Student: The target is RNA polymerase sigma-70 factor, expansion family 1, from Bacteroidales: MVNEDREILEKLKAGDVQAFDIIYGQYYRGLFVFASQYVDESDCEEIIQDVMLWLWENHHILIPELSLKSLLFSAVKNKCLNRIAHLQMRQRVHERLYEKYKEMFEDPDFYIEGEILNLISKAISELPADYREAFELNRFENLTYNEIAEMTGVSFKTVAYRISQSLRILRVKLKDYLPLILWL

The starting minibinder is: MSLEEIYRRLEKPFDRLDDAIDRFIKLQEEDDDDDDEEEDRVLKRMVDLEKEIFDLLIELFIFIIYNN

A model of the two together, with the target as the first chain:
């Protein structure tokens, strides 16, 4: 069964400018709304342009079997998080805004490699509760260790310990899949 | 670069983190009055390694998703 993303990715991999323009137009608005949950509009535009430029410059190494949507959103998310870490700004993700617009940029039926995502989600859910709380606040809510300490009523060193232990546990549970925790 | 090489890049930072965690726990158990400076140095080491590991995970995530 042929996947629409697969056809577009194969054309992009061959250097087809029209395929690139279609992908750019299809994803730009969704990526912009997503990035705006993390950073200001000028940063959103810059980050998306950087990601799309990278995609164009590296089209020859695309893997048609992998989701283009997941690649683009993950790349934008990671650049946003790097920008936030530099600015040391606390930002809560407004999931309602993301869900309001998600149908604009969702591929029909690609998204779920459900067993892998379930494995990752399960590993995180199996962390001891205090470790999981610190890990999720730091990595998914982008809080600094000091902010987490204040919010949870423990010392900075307790937070650092909990995140270290979370990493150690997840390394064992996820092995080769560990980097994919960033997909969430 | 191969997927195996990417995961090998995580091994040394994680080994160093394990060592730092074990040292930190040992300092906590000793309850040593005069080792606050050593505890602070180990704590800073842990935090720096955690940042290093996350930065590497971000790099490897993008590489793995895109380049296998």

Tutor: All structures and binding outcomes here come from computed predictions, not measurements.

Student: What do Y7K, D22N, F24I and Y66F do in the first round?

Tutor: Together they are predicted to be strongly deleterious, leaving no reliable placement for the binder. Its Tyr7 had hydrogen-bonded to the target's Asp176 backbone, Asp22 paired with target Arg168, and Phe24 lay against target Lys157 and Tyr161. Any of these could matter, while Tyr66 had no stable partner. The starting design remains the baseline.

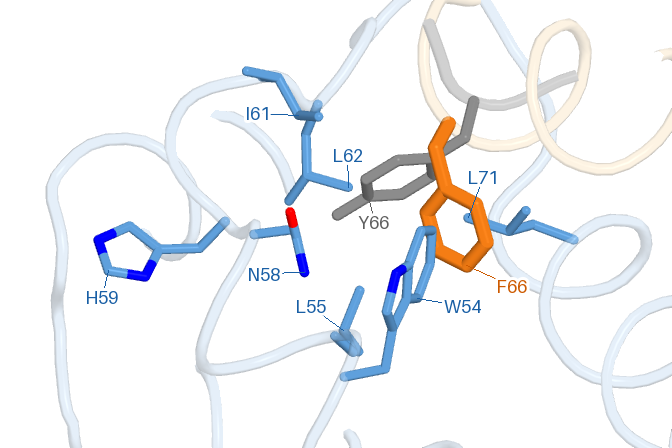
Y66F overlaid on the earlier pose near target Trp54, Leu55 and Asn58, with old side chains gray, new ones orange and target residues blue. The close-ups each come from a single predicted structure, whose polar contacts are dashed; the text goes by what most predictions agree on, which may be fewer bonds.

Student: What about F14W with K26E?

Tutor: That pair is predicted to be deleterious. Binder Phe14 nestled among target Leu167, Arg171 and Leu178. Tryptophan keeps Arg171 and adds hydrogen bonding but loses Leu178. Binder position 26 makes no lasting contact either way, so the cause is unclear.

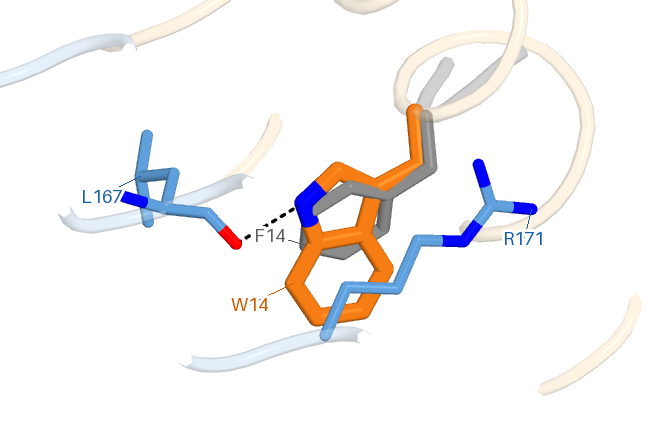
F14W beside target Leu167 and Arg171.

Student: And D18W with F61V?

Tutor: The prediction is strongly deleterious, with no dependable complex. Binder Asp18 formed salt bridges with target Arg168 and Arg171, which tryptophan cannot do. Valine also offers less hydrophobic surface than Phe61 did to target Pro179, Leu180, Leu182 and Trp183.

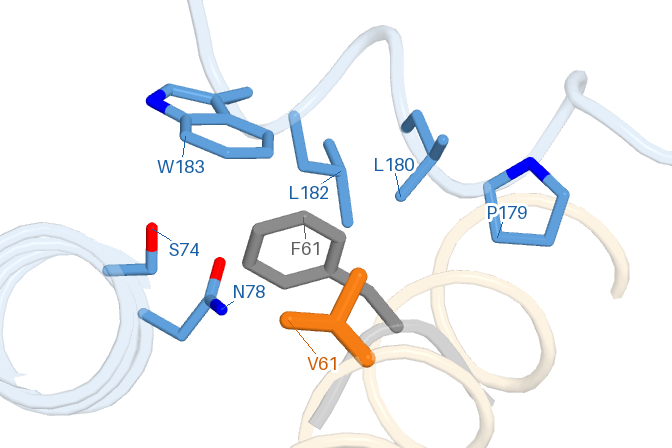
F61V overlaid on the earlier pose by target Pro179, Leu182 and Trp183.

Student: How do L10M and I53R fare?

Tutor: They are predicted to be highly deleterious, and the binder's position becomes uncertain. Its Leu10 had no regular partner, but Ile53 rested on target Leu167. A charge beside that greasy side chain is a plausible cost.

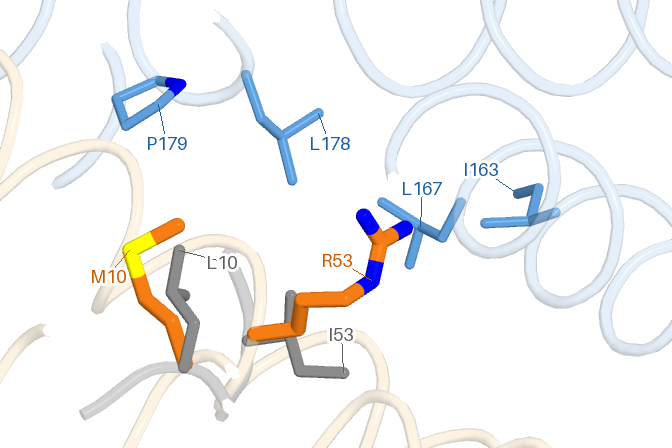
I53R and L10M overlaid on the earlier pose near target Leu167 and Leu178.

Student: Suppose we take Y7T and F61W?

Tutor: These are predicted to be neutral, so the baseline stays. Binder Thr7 gives up the tyrosine's contacts with target Asp176 and Pro179, and Trp61 meets target Ile120 instead of the Pro179 patch. Those original contacts appear dispensable in this combination.

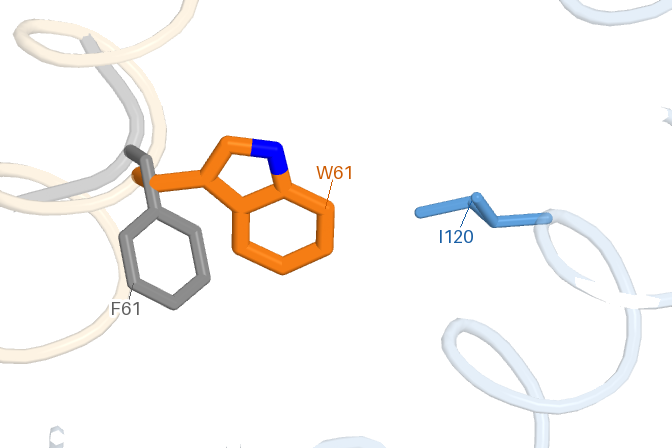
F61W beside target Ile120.

Student: What happens with F14W and I65A?

Tutor: This pair is predicted to be beneficial and becomes the baseline. Binder Trp14 leans on target Arg171. Where Ile65 had no steady partner, Ala65 touches target Phe110 and forms a backbone-to-backbone hydrogen bond with Tyr111. Binder Phe61 now reaches Phe110 too, and Tyr66 hydrogen-bonds to target Asp107. Perhaps the small alanine lets the helix approach this loop, though neither replacement appears alone.

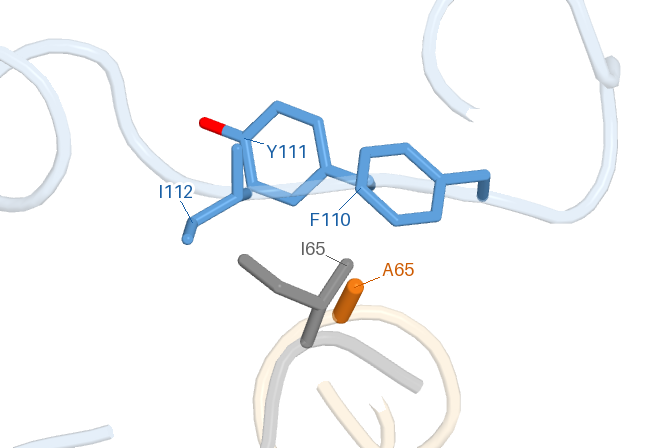
I65A by target Phe110, Tyr111 and Ile112.

Student: From there, what about K51S and F61L?

Tutor: A strongly deleterious effect is predicted, and the binder shifts. Its Phe61 sat among target Tyr101, Met104, Phe110, Ile112 and Ile120. Leucine keeps only Ile120 of these, turning toward Leu174 and Leu178, while Ser51, previously an unengaged lysine, grazes target Arg139. The aromatic ring may be what holds that cluster.

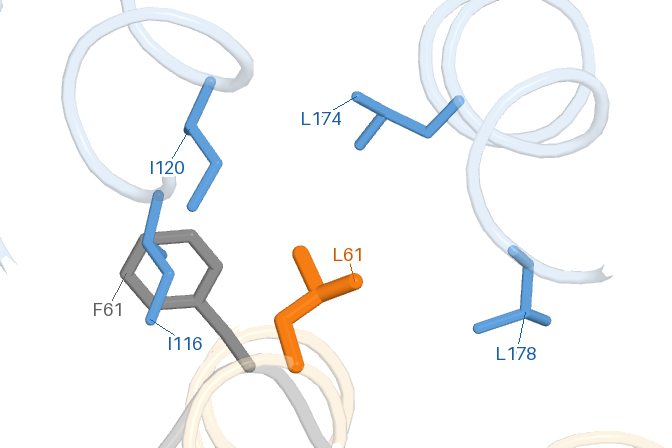
F61L among target Ile120, Leu174 and Leu178.

Student: And L3F with E39A?

Tutor: They are predicted to be neutral and are not kept. Binder Phe3 adds target Leu178 to the leucine's contacts with Ile181 and Leu182, while Ala39 loses a salt bridge to target Lys157. The effects may cancel, or both may be minor.

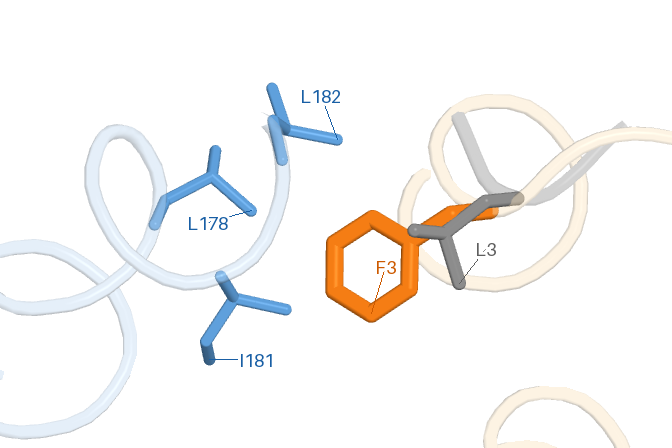
L3F against target Leu178, Ile181 and Leu182.

Student: What comes of I25M and I53Q?

Tutor: They are predicted to be severely deleterious, with no trustworthy arrangement. Binder Ile25 touched target Tyr161, and Ile53 touched Leu167. Once again a polar residue at 53 accompanies a large loss, suggesting a need for hydrophobicity, though Met25 could contribute.

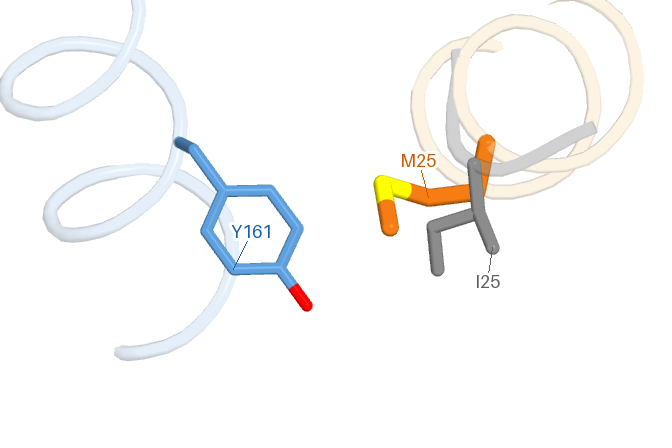
I25M overlaid on the earlier pose beside target Tyr161.

Student: How about F24I, L43K, E50D and N68W?

Tutor: The set is predicted to be deleterious. Binder Ile24 loses the ring's contacts with target Lys157 and Tyr161. Lys43 keeps target Phe156 but leaves Lys157, possibly through charge repulsion. Asp50 retains the hydrogen bond to target Tyr145 but not to Ser164, and residue 68 trades target Leu184 for Leu182. The whole binder also moves, which blurs the blame.

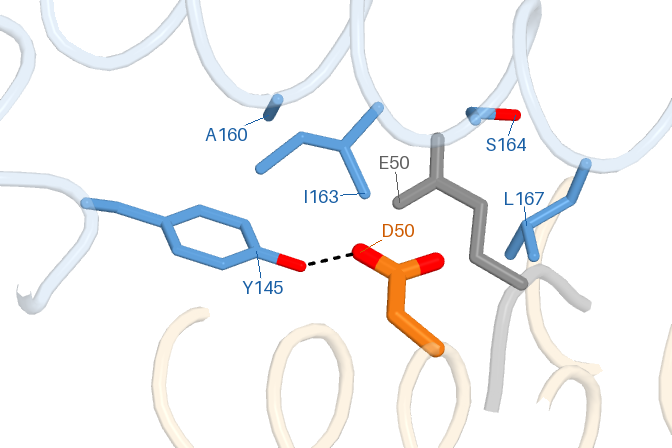
E50D near target Tyr145, Ser164 and Leu167.

Student: What of E11D, E39D, A65L and Y66R?

Tutor: Here the predicted effect is strongly deleterious, and no clear docking emerges. Leucine may crowd the target loop where binder Ala65 fitted, and arginine removes the Tyr66 ring from target Asp107, Asp109 and Phe110. The aspartates shorten binder Glu39, which paired with target Lys157, and Glu11, which only brushed Arg171.

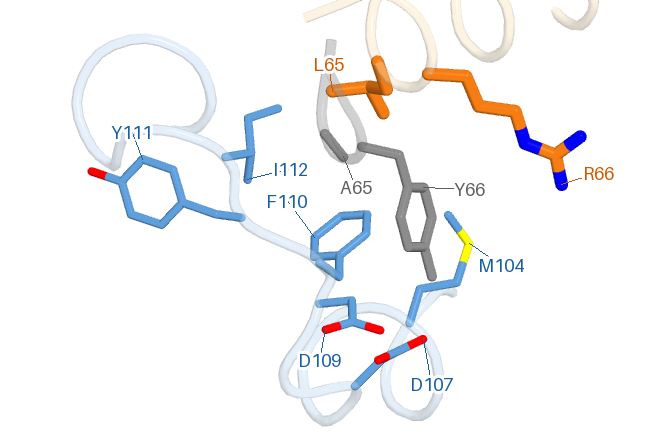
Y66R and A65L overlaid on the earlier pose by target Asp107, Phe110 and Tyr111.

Student: And E11I with A65I?

Tutor: These are predicted to be strongly deleterious. Binder residue 11 still only skims target Arg171. Restoring Ile65, however, comes with loss of the Phe110 contact and Tyr111 backbone bond, and binder Phe61 parts from target Tyr101, Phe110 and Ile112. That supports a small residue at 65, although Ile11 is not ruled out.

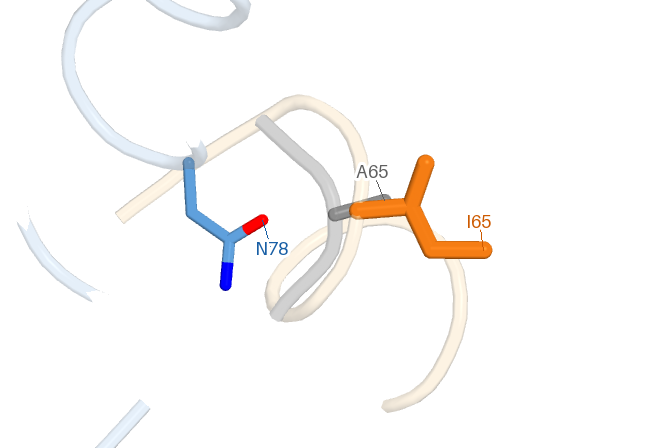
A65I near target Asn78.

Student: What do V47W and N68V do?

Tutor: Their predicted effect is highly deleterious, leaving the complex ill-defined. Binder Val47 fitted against target Tyr145 and Phe156, where tryptophan may be too bulky. The terminal Asn68, which touched target Leu184, changes too.

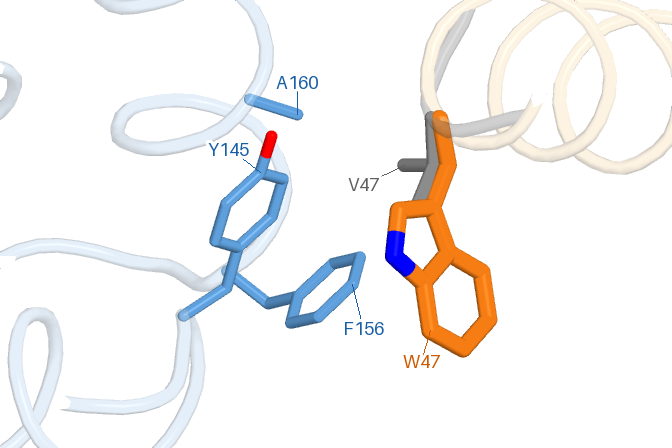
V47W overlaid on the earlier pose by target Tyr145 and Phe156.

Student: What about W14Y, I21Q, F24E and E39S?

Tutor: This combination is predicted to be severely deleterious, without a credible binding mode. Binder Trp14 lay on target Arg171, Ile21 on Ser164 and Arg168, and Phe24 on Lys157 and Tyr161, while Glu39 paired with Lys157. Giving up so much nonpolar surface and a salt bridge could explain it.

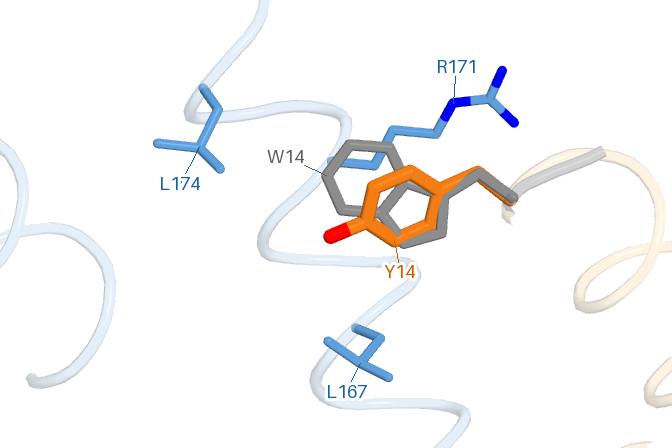
W14Y overlaid on the earlier pose near target Leu167, Arg171 and Leu174.

Student: And I21V, L43V, E50D and K51S?

Tutor: Together they are predicted to be beneficial, giving a new baseline. Binder Val21 exchanges target Ser164 for Tyr161 and Gln165 while keeping Arg168. Val43 keeps target Phe156 and Lys157, Asp50 hydrogen-bonds to both Tyr145 and Ser164, and Ser51 stays unengaged. Binder Asp40 gains a salt bridge to target Lys157, and Met46 meets Ala160. Shorter side chains may permit a closer fit, but E50D and K51S each appeared in losing sets, so context seems to matter.

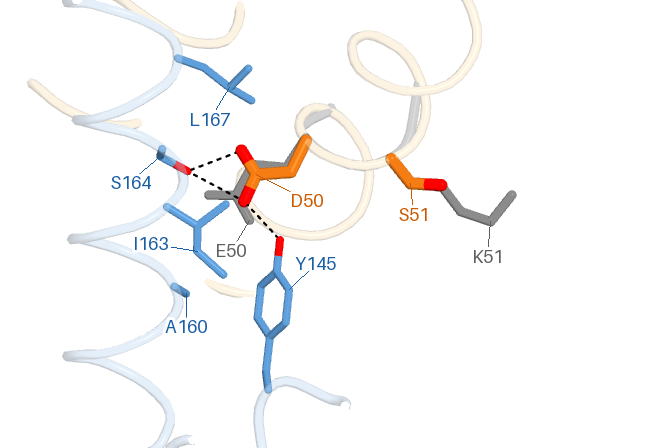
E50D and K51S, with target Tyr145, Ser164 and Leu167.

Student: How do L17Y, D18P, L57K and I64S fare?

Tutor: They are predicted to be strongly deleterious, and the pose is unresolved. Proline removes binder Asp18's salt bridges and may distort the helix. Tyrosine could crowd Leu17's place by target Ser164 and Leu167. Lys57 brings charge near Leu167, and Ser64 replaces a hydrophobic partner of target Ile181.

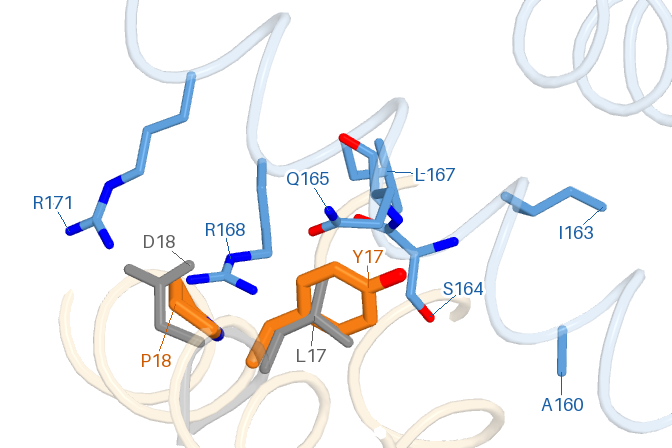
L17Y and D18P overlaid on the earlier pose by target Leu167, Arg168 and Arg171.

Student: What about D18N, V21G, A65K and Y66N?

Tutor: Strongly deleterious is again the prediction, with no settled placement. Binder Asn18 lacks the charge that suited the target arginines, and Gly21 has no side chain to offer target Tyr161. Lys65 and Asn66 replace the small residue and the ring that met target Phe110. Their separate effects are unknown.

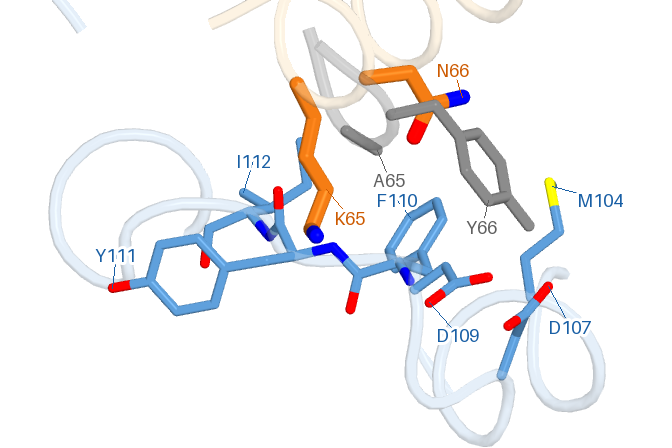
A65K and Y66N overlaid on the earlier pose by target Asp107, Phe110 and Tyr111.

Student: Which design comes out best overall?

Tutor: The one carrying F14W, I21V, L43V, E50D, K51S and I65A, predicted to bind far better than the start: MSLEEIYRRLEKPWDRLDDAVDRFIKLQEEDDDDDDEEEDRVVKRMVDLDSEIFDLLIELFIFIAYNN

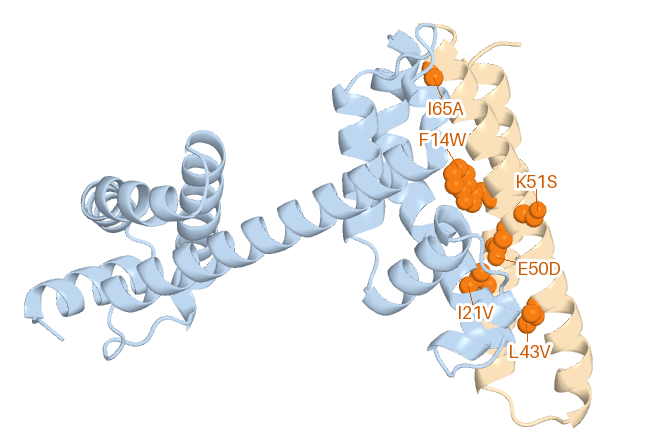
The final complex, with the target pale blue, the binder pale orange and changed side chains as orange spheres.

Student: So what does this target want from a binder?

Tutor: Along the target helix from Phe156 to Arg171, the predictions favor acidic binder residues at 15, 18 and 22 facing Arg168 and Arg171, and Asp50 hydrogen-bonding to Tyr145 and Ser164. Acids at 39 and 40 meet Lys157, though the one at 39 seems expendable. Hydrophobic Leu17, Ile53 and Phe54 cover target Leu167, with compact valines at binder positions 21, 43 and 47 and rings at 14 and 24.

At the target loop around Phe110, they favor Phe61, a small Ala65 and Tyr66. They disfavor bulk at 47 or 65, polar residues at 53, smaller side chains at 24 or 61, and losing the charge at 18. Since the replacements all came in groups, each preference remains an inference.